Q: Which surface does this minibinder cover on EhRabX29, a putative GTP-binding protein from Entamoeba?

Target: MINRKLFKFGKGVNILFVGEKDCGKTSLITRYINDIYFDSKLDHEESRLKDFEMNGEKVEIKLHEFRQSEYNEDETVSIFRKANAIIFLFPSDVGMEEMQKWMMYVDRFITDDKLWFIIQTKTDLGKMDIPVEQRRTFTFKHSFNQYFEVSSKTGEGVKETMDIIIDLTVKKFIHFDVDEKPVKLEKRQCVIV

Starting binder: RREKARRFLRRQLDIERYVARRRIERLRRRGGSPGAIARLRRKQERNLRSYRRFAARYLRALR

The two are predicted to dock like this:
């Protein structure tokens, strides 16, 4: 009965938001959808759907929110496995120790082929609360691909950040045939490796 | 191990450059003045230099 792998246009990515309960995951997703496309539709499976276009081809983006208290272990494994990108959300008043606790929990369920992002929600984007060196050491130590800051007060940075993350995720995981030609490209055979 | 870390740091740097480019493009589309664009570029250049220094130190520490 569950039609769990179909994307509207045959192509799509799953993006998963992770963080402490009430850390603004739903609000960030809602602001992104409301600021860019009002025709986005709510999935009854608690994911948000967004149409995206790249290289003249349409792609579906599924935005998921991880709700630790609502998922059993099998459901947790399933949603982390299908995610192409994971966004770790934390507010400015959460220290690196709490982020590390979340990372240790998430690492139990993760493979190596995902994109990882941190978004810090701040009330004042003009202030750096964590020393740059400490932030960079943490992001590299835990293999995060990029760190972003957005305003929880004004929504500044939300649309730009999500556009970039979606673009990077689609570029990494979606194969577009528009420029592919046999004479110019040799496909890697997964069986050989 | 040092080669794998170098590749990952290069990927992070490439993403940082991509982000910087997108932010300049957005500022232009929203009517940003030449002065505002120049200020943003200078800020981005400082950030990229700082990141490169971090990467060099990190790679040295792996020896």
């Amino acid at each position: 009965m569950i039609n769990r792998k179909l994307f509207k246009f045959g192509k799509g990515v799953n993006i998963l938001f992770v963080g402490e309960k009430d850390c603004g995951k739903t609000s960030l997703i809602t602001r992104y959808i409301n600021d860019i496309y009002f025709d986005s539709k709510l999935d009854h499976e608690e994911s948000r759907l967004k149409d995206f276009e790249m290289n003249g081809e349409k792609v579906e983006i599924k935005l998921h929110e991880f709700r630790q208290s609502e998922y059993n272990e099998d459901e947790t494994v399933s949603i982390f496995r299908k995610a192409n990108a994971i966004i770790f959300l934390f507010p400015s008043d959460v220290g690196m120790e709490e982020m590390q606790k979340w990372m240790m929990y998430v690492d139990r369920f993760i493979t190596d082929d995902k994109l990882w992002f941190i978004i810090q929600t701040k009330t004042d984007l003009g202030k750096m609360d964590i020393p740059v060196e400490q932030r960079r050491t943490f992001t590299f130590k835990h293999s995060f691909n990029q760190y972003f800051e957005v305003s929880s007060k004004t929504g500044e940075g939300v649309k730009e950040t999500m556009d970039i993350i979606i673009d990077l995720t689609v570029k990494k995981f979606i194969h577009f045939d528009v420029d592919e030609k046999p004479v110019k490209l040799e496909k890697r055979q997964c069986v050989i490796v | 191990r040092r080669e794998k870390a170098r590749r990952f740091l290069r990927r992070q740097l490439d993403i940082e450059r991509y982000v910087a480019r997108r932010r300049i493009e957005r500022l232009r589309r929203r009517g940003g003045s030449p002065g505002a664009i120049a200020r943003l570029r200078r800020k981005q250049e400082r950030n990229l230099r700082s990141y490169r220094r971090f990467a060099a130190r990190y790679l040295r520490a792996l020896r």

A: Its two helices lie across the target's helical stretches around Arg136 and Ile164, and the loop and strand between them. All structures and effects here are computed, with each outcome reflecting how a model rates the interface, and none is measured.

Q: The first variant changes the binder's arginine 10 to glutamine and arginine 26 to methionine. What happens?

A: Predicted affinity rises, and this becomes the template, the design that further mutations build on. Position 10 has no stable target contact either way. In the first helix, Met26 gives up a salt bridge to the target's Glu160 but still lies against it and also reaches Ile164. That nonpolar contact may help, though neither mutation is tested alone.

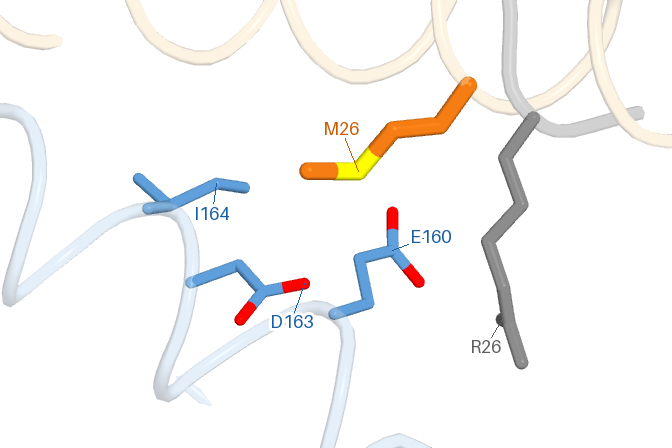
Arginine 26 to methionine near the target's Glu160, Asp163 and Ile164, with the old side chain gray, the new one orange and target residues blue. These views use one predicted model apiece and draw its polar contacts as dashes; the discussion ignores those that don't recur across predictions.

Q: What about asparagine 47 to threonine, in the second helix?

A: Predicted affinity falls sharply. Asn47 hydrogen-bonds to the target's Arg136 through both backbone and side chain. Threonine keeps only the backbone bond, probably because its shorter side chain cannot stand in for the amide.

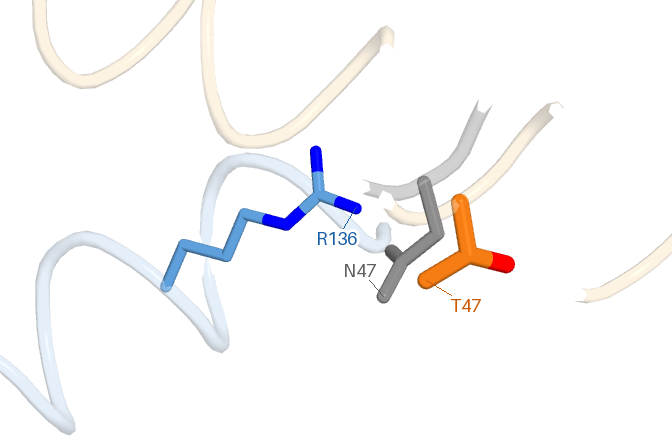
Asparagine 47 to threonine, beside the target's Arg136.

Q: And arginine 11 to glutamate with arginine 23 to leucine?

A: The pair is predicted to be damaging. Position 11 loses a marginal contact with the target's Asn145. Leu23 trades a salt bridge to the target's Glu160 for contact with Ile164. The binder's Arg30 picks up Glu160, but its Val19 leaves the target's Phe148, so the cost has several possible sources.

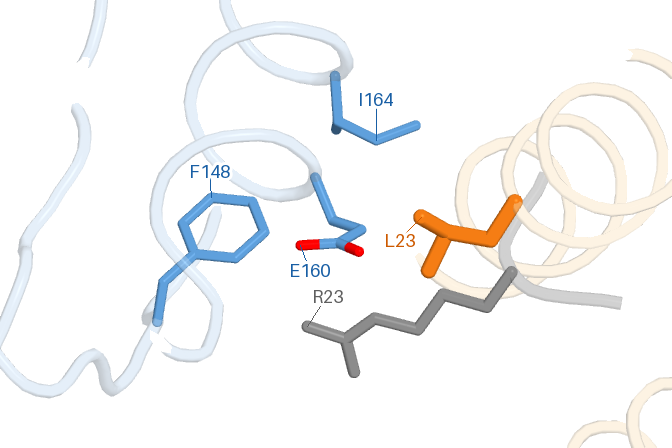
Arginine 23 to leucine, with the target's Phe148, Glu160 and Ile164.

Q: How does phenylalanine 54 to asparagine fare?

A: Predicted affinity drops steeply. From the second helix, Phe54 rests against the target's Arg136, Thr137 and Phe140, a patch that a small polar amide would probably cover poorly. The variant cannot be placed reliably, so its contacts are unknown.

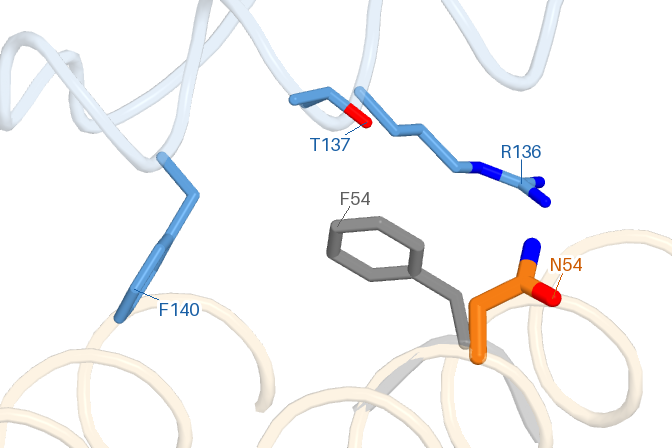
Phenylalanine 54 to asparagine, overlaid on the template's pose by the target's Arg136, Thr137 and Phe140.

Q: And phenylalanine 54 to histidine?

A: This too is predicted to be severely damaging. His54 touches the target's Arg136 and Phe140 and hydrogen-bonds to Glu133, but loses Thr137, while the binder's Tyr51 comes off Arg136. Both replacements suggest that this spot needs a large nonpolar ring.

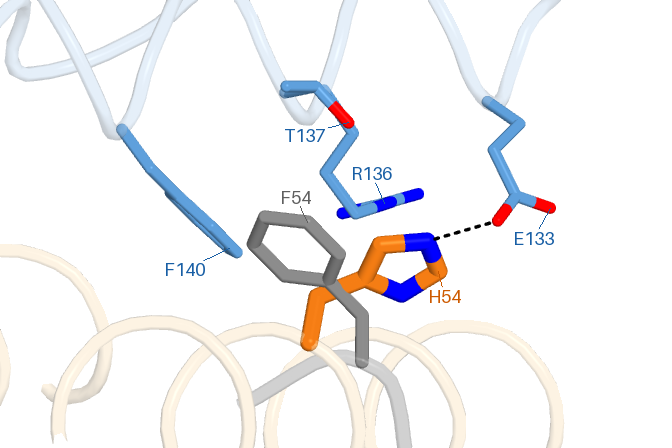
Phenylalanine 54 to histidine, among the target's Glu133, Arg136, Thr137 and Phe140.

Q: What comes of arginine 23 to glutamate with tyrosine 51 to lysine?

A: A large fall in predicted affinity, with no trustworthy binding arrangement. In the template, Arg23 pairs with the target's Glu160 and Tyr51 leans on its Arg136. Each mutation would put like charges together, so either could be responsible.

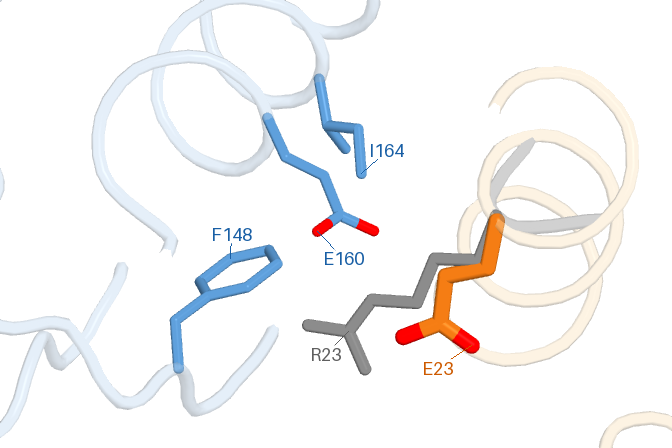
Arginine 23 to glutamate, overlaid on the template's pose near the target's Phe148, Glu160 and Ile164.

Q: Take asparagine 47 to histidine with tyrosine 58 to phenylalanine.

A: Predicted affinity falls. Phe58 keeps tyrosine's contact with the target's Phe140, whereas His47, like threonine, retains only the backbone bond to Arg136. The missing side-chain bond is the likelier cause, though the pair leaves that unproven.

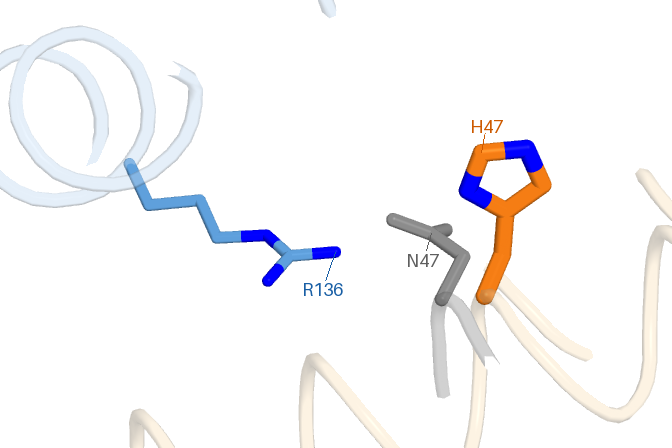
Asparagine 47 to histidine, next to the target's Arg136.

Q: What does tyrosine 51 to phenylalanine do?

A: It is predicted to be advantageous and joins the template. Both rings lie against the target's Arg136, so the contacts do not explain the gain. Perhaps the hydroxyl is costly to bury.

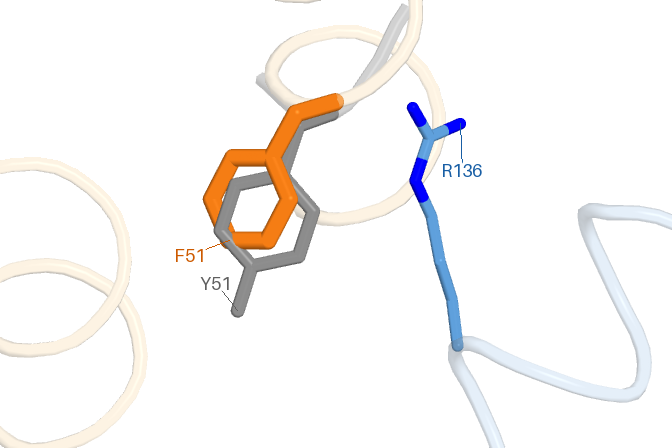
Tyrosine 51 to phenylalanine, by the target's Arg136.

Q: And isoleucine 15 to valine, in the first helix?

A: Predicted affinity declines. Ile15 spans the target's Asn145 and Leu168, while valine touches Gln146 instead. Being one carbon smaller, it probably fills this space less well.

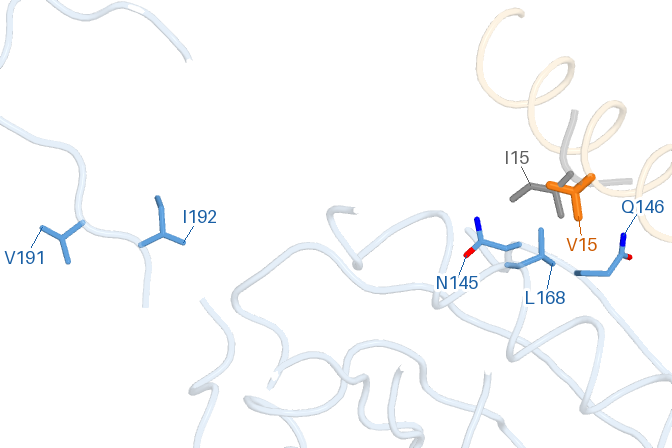
Isoleucine 15 to valine, with the target's Asn145, Gln146, Leu168, Val191 and Ile192.

Q: How about phenylalanine 51 to valine?

A: That is predicted to be highly damaging. Valine only grazes the target's Arg136 and Phe140, and the binder's Phe8 and Arg23 lose their packing against Phe140 and Glu160, respectively. A broad, flat ring seems to suit the long arginine side chain much better.

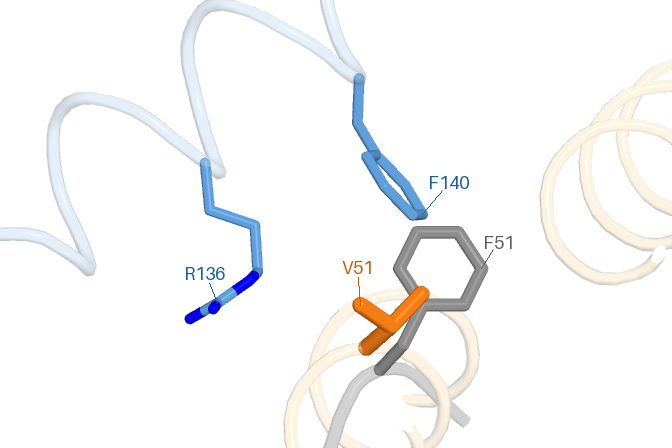
Phenylalanine 51 to valine, near the target's Arg136 and Phe140.

Q: What happens with methionine 26 to phenylalanine and tyrosine 58 to isoleucine?

A: Predicted affinity rises, and both enter the template. Phe26 keeps the target's Glu160 and Ile164 while dropping Asp163, and Ile58 still meets Phe140. The binder's Arg30 takes over the Glu160 salt bridge from Arg23, its Val19 gains the target's Gln146, and its Phe54 gains Phe140. Better nonpolar packing is plausible, but the credit cannot be divided.

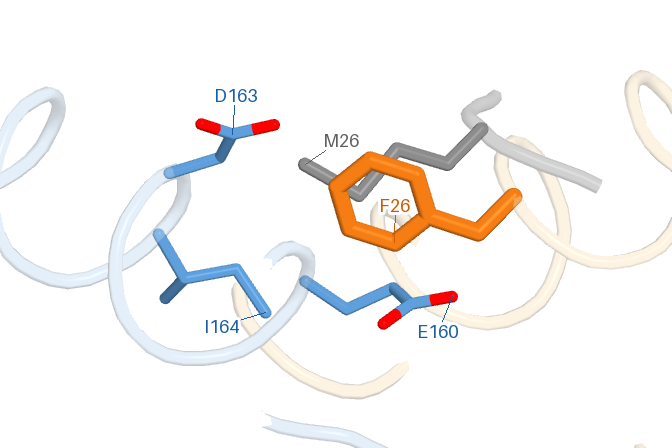
Methionine 26 to phenylalanine, alongside the target's Glu160, Asp163 and Ile164.

Q: And lysine 4 to arginine with phenylalanine 8 to isoleucine?

A: They are predicted to be tolerated, without a gain, so the template stays. Position 4, early in the first helix, has no lasting target contact before or after. Ile8 keeps the target's Phe140 but loses Ser143, and the binder's Gln12 gains a hydrogen bond to the backbone of the target's Thr139.

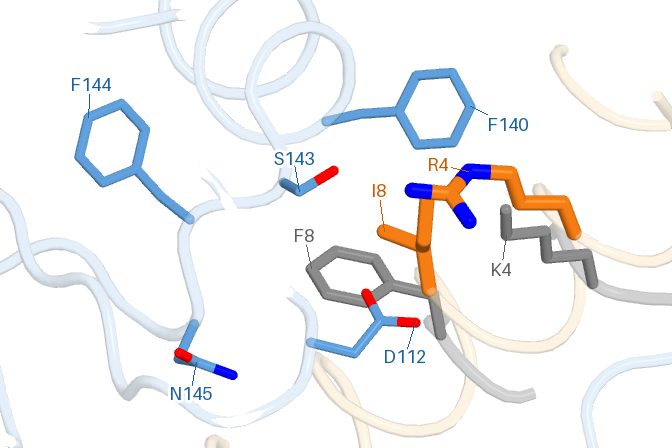
Lysine 4 to arginine and phenylalanine 8 to isoleucine, with the target's Asp112, Phe140, Ser143, Phe144 and Asn145.

Q: What of serine 50 to glycine, in the second helix?

A: Predicted affinity holds steady, and the template keeps serine. Glycine loses the hydrogen bond to the target's Arg136 and merely brushes it, so this bond appears dispensable, unlike that of the binder's Asn47.

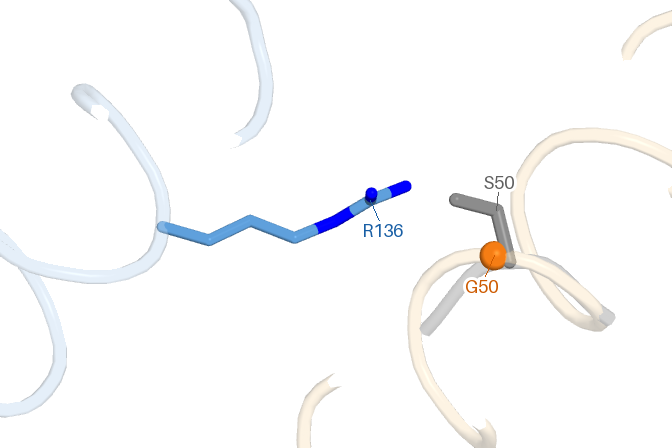
Serine 50 to glycine, beside the target's Arg136.

Q: And phenylalanine 8 to isoleucine together with serine 50 to glycine?

A: The combination is also predicted to be tolerated, and is not carried forward. Gly50 again lacks the bond to the target's Arg136, while Ile8 here touches both Phe140 and Ser143, as phenylalanine does. Position 8 apparently does not need a ring.

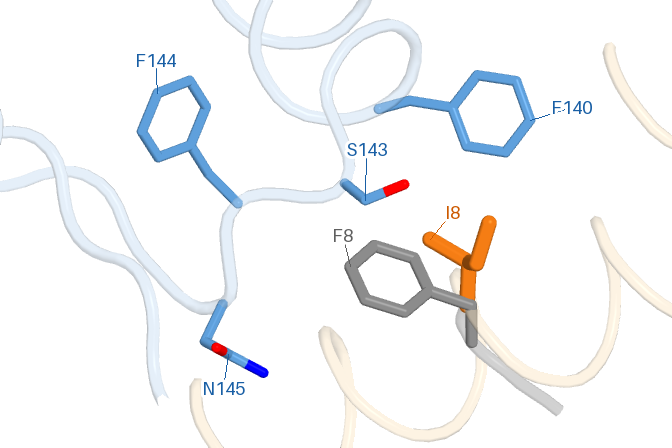
Phenylalanine 8 to isoleucine, by the target's Phe140, Ser143, Phe144 and Asn145.

Q: How do arginine 22 to histidine and arginine 57 to threonine fare?

A: Predicted affinity falls. In the first helix, His22 still touches the target's Ile164 but loses the salt bridge to Asp167. In the second, Thr57 loses the one to Glu133. The binder shifts, and its Glu16 stops bonding to the target's Gln146. Either lost charge pair could matter.

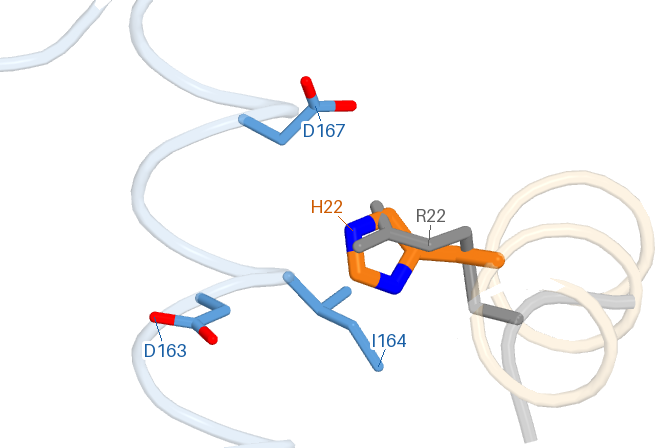
Arginine 22 to histidine, near the target's Asp163, Ile164 and Asp167.

Q: What about arginine 22 to asparagine with serine 50 to glutamine?

A: These are predicted to be very damaging. Asn22 leaves the target's Ile164 and Asp167 for Glu160, and Gln50 only skims Val132 and Arg136. The binder moves, losing contacts with the target's Gln146 and Leu168. Since Ser50's bond seems dispensable, losing Arg22 is a reasonable suspect, though glutamine's bulk could also contribute.

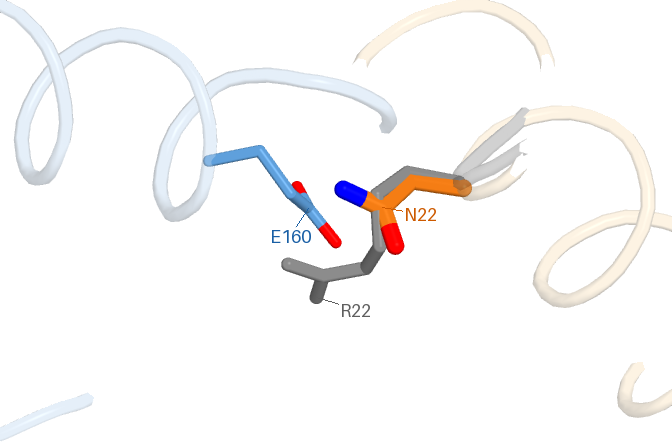
Arginine 22 to asparagine near the target's Glu160, with the old binder overlaid on the new pose.

Q: And phenylalanine 26 to leucine?

A: Predicted affinity goes down. Leucine keeps the target's Glu160 but misses Ile164, and the binder's Arg23 regaining its salt bridge to Glu160 does not compensate. Methionine and phenylalanine both touch Ile164, suggesting that reach matters as well as nonpolar character.

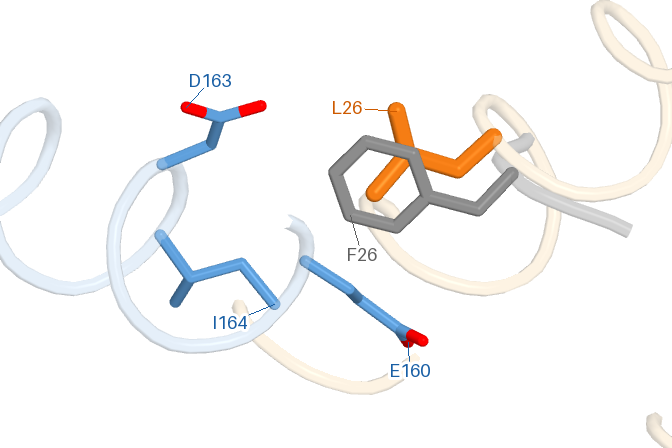
Phenylalanine 26 to leucine, with the target's Glu160, Asp163 and Ile164.

Q: Which design comes out best?

A: The template carrying arginine 10 to glutamine, arginine 26 to phenylalanine, tyrosine 51 to phenylalanine and tyrosine 58 to isoleucine. Its predicted affinity is far above the starting binder's, and its interface is modelled with confidence.

Final binder: RREKARRFLQRQLDIERYVARRRIEFLRRRGGSPGAIARLRRKQERNLRSFRRFAARILRALR

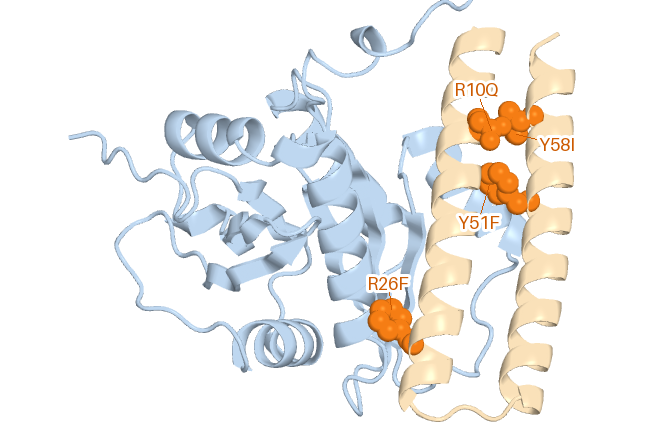
The final complex, with the target pale blue, the binder pale orange and side chains that differ from the start as orange spheres.

Q: So what does this target want from a binder?

A: Around the target's Arg136 and Phe140, the predictions favor asparagine at binder position 47 for its hydrogen bond, and phenylalanine at 51 and 54. Binder positions 8 and 58 can meet Phe140 with isoleucine or a ring, and 50 can do without its hydroxyl.

Along the binder's first helix, they favor isoleucine at 15 and a nonpolar side chain at 26 long enough to reach the target's Ile164. Arginines at binder positions 22 and 57, facing the target's Asp167 and Glu133, look worth keeping, though that evidence comes from paired mutations.

The predictions argue against shrinking binder residues 15, 26 or 51, putting polar side chains at 54, giving up the amide at 47 and, less certainly, placing like charges opposite the target's Arg136 or Glu160.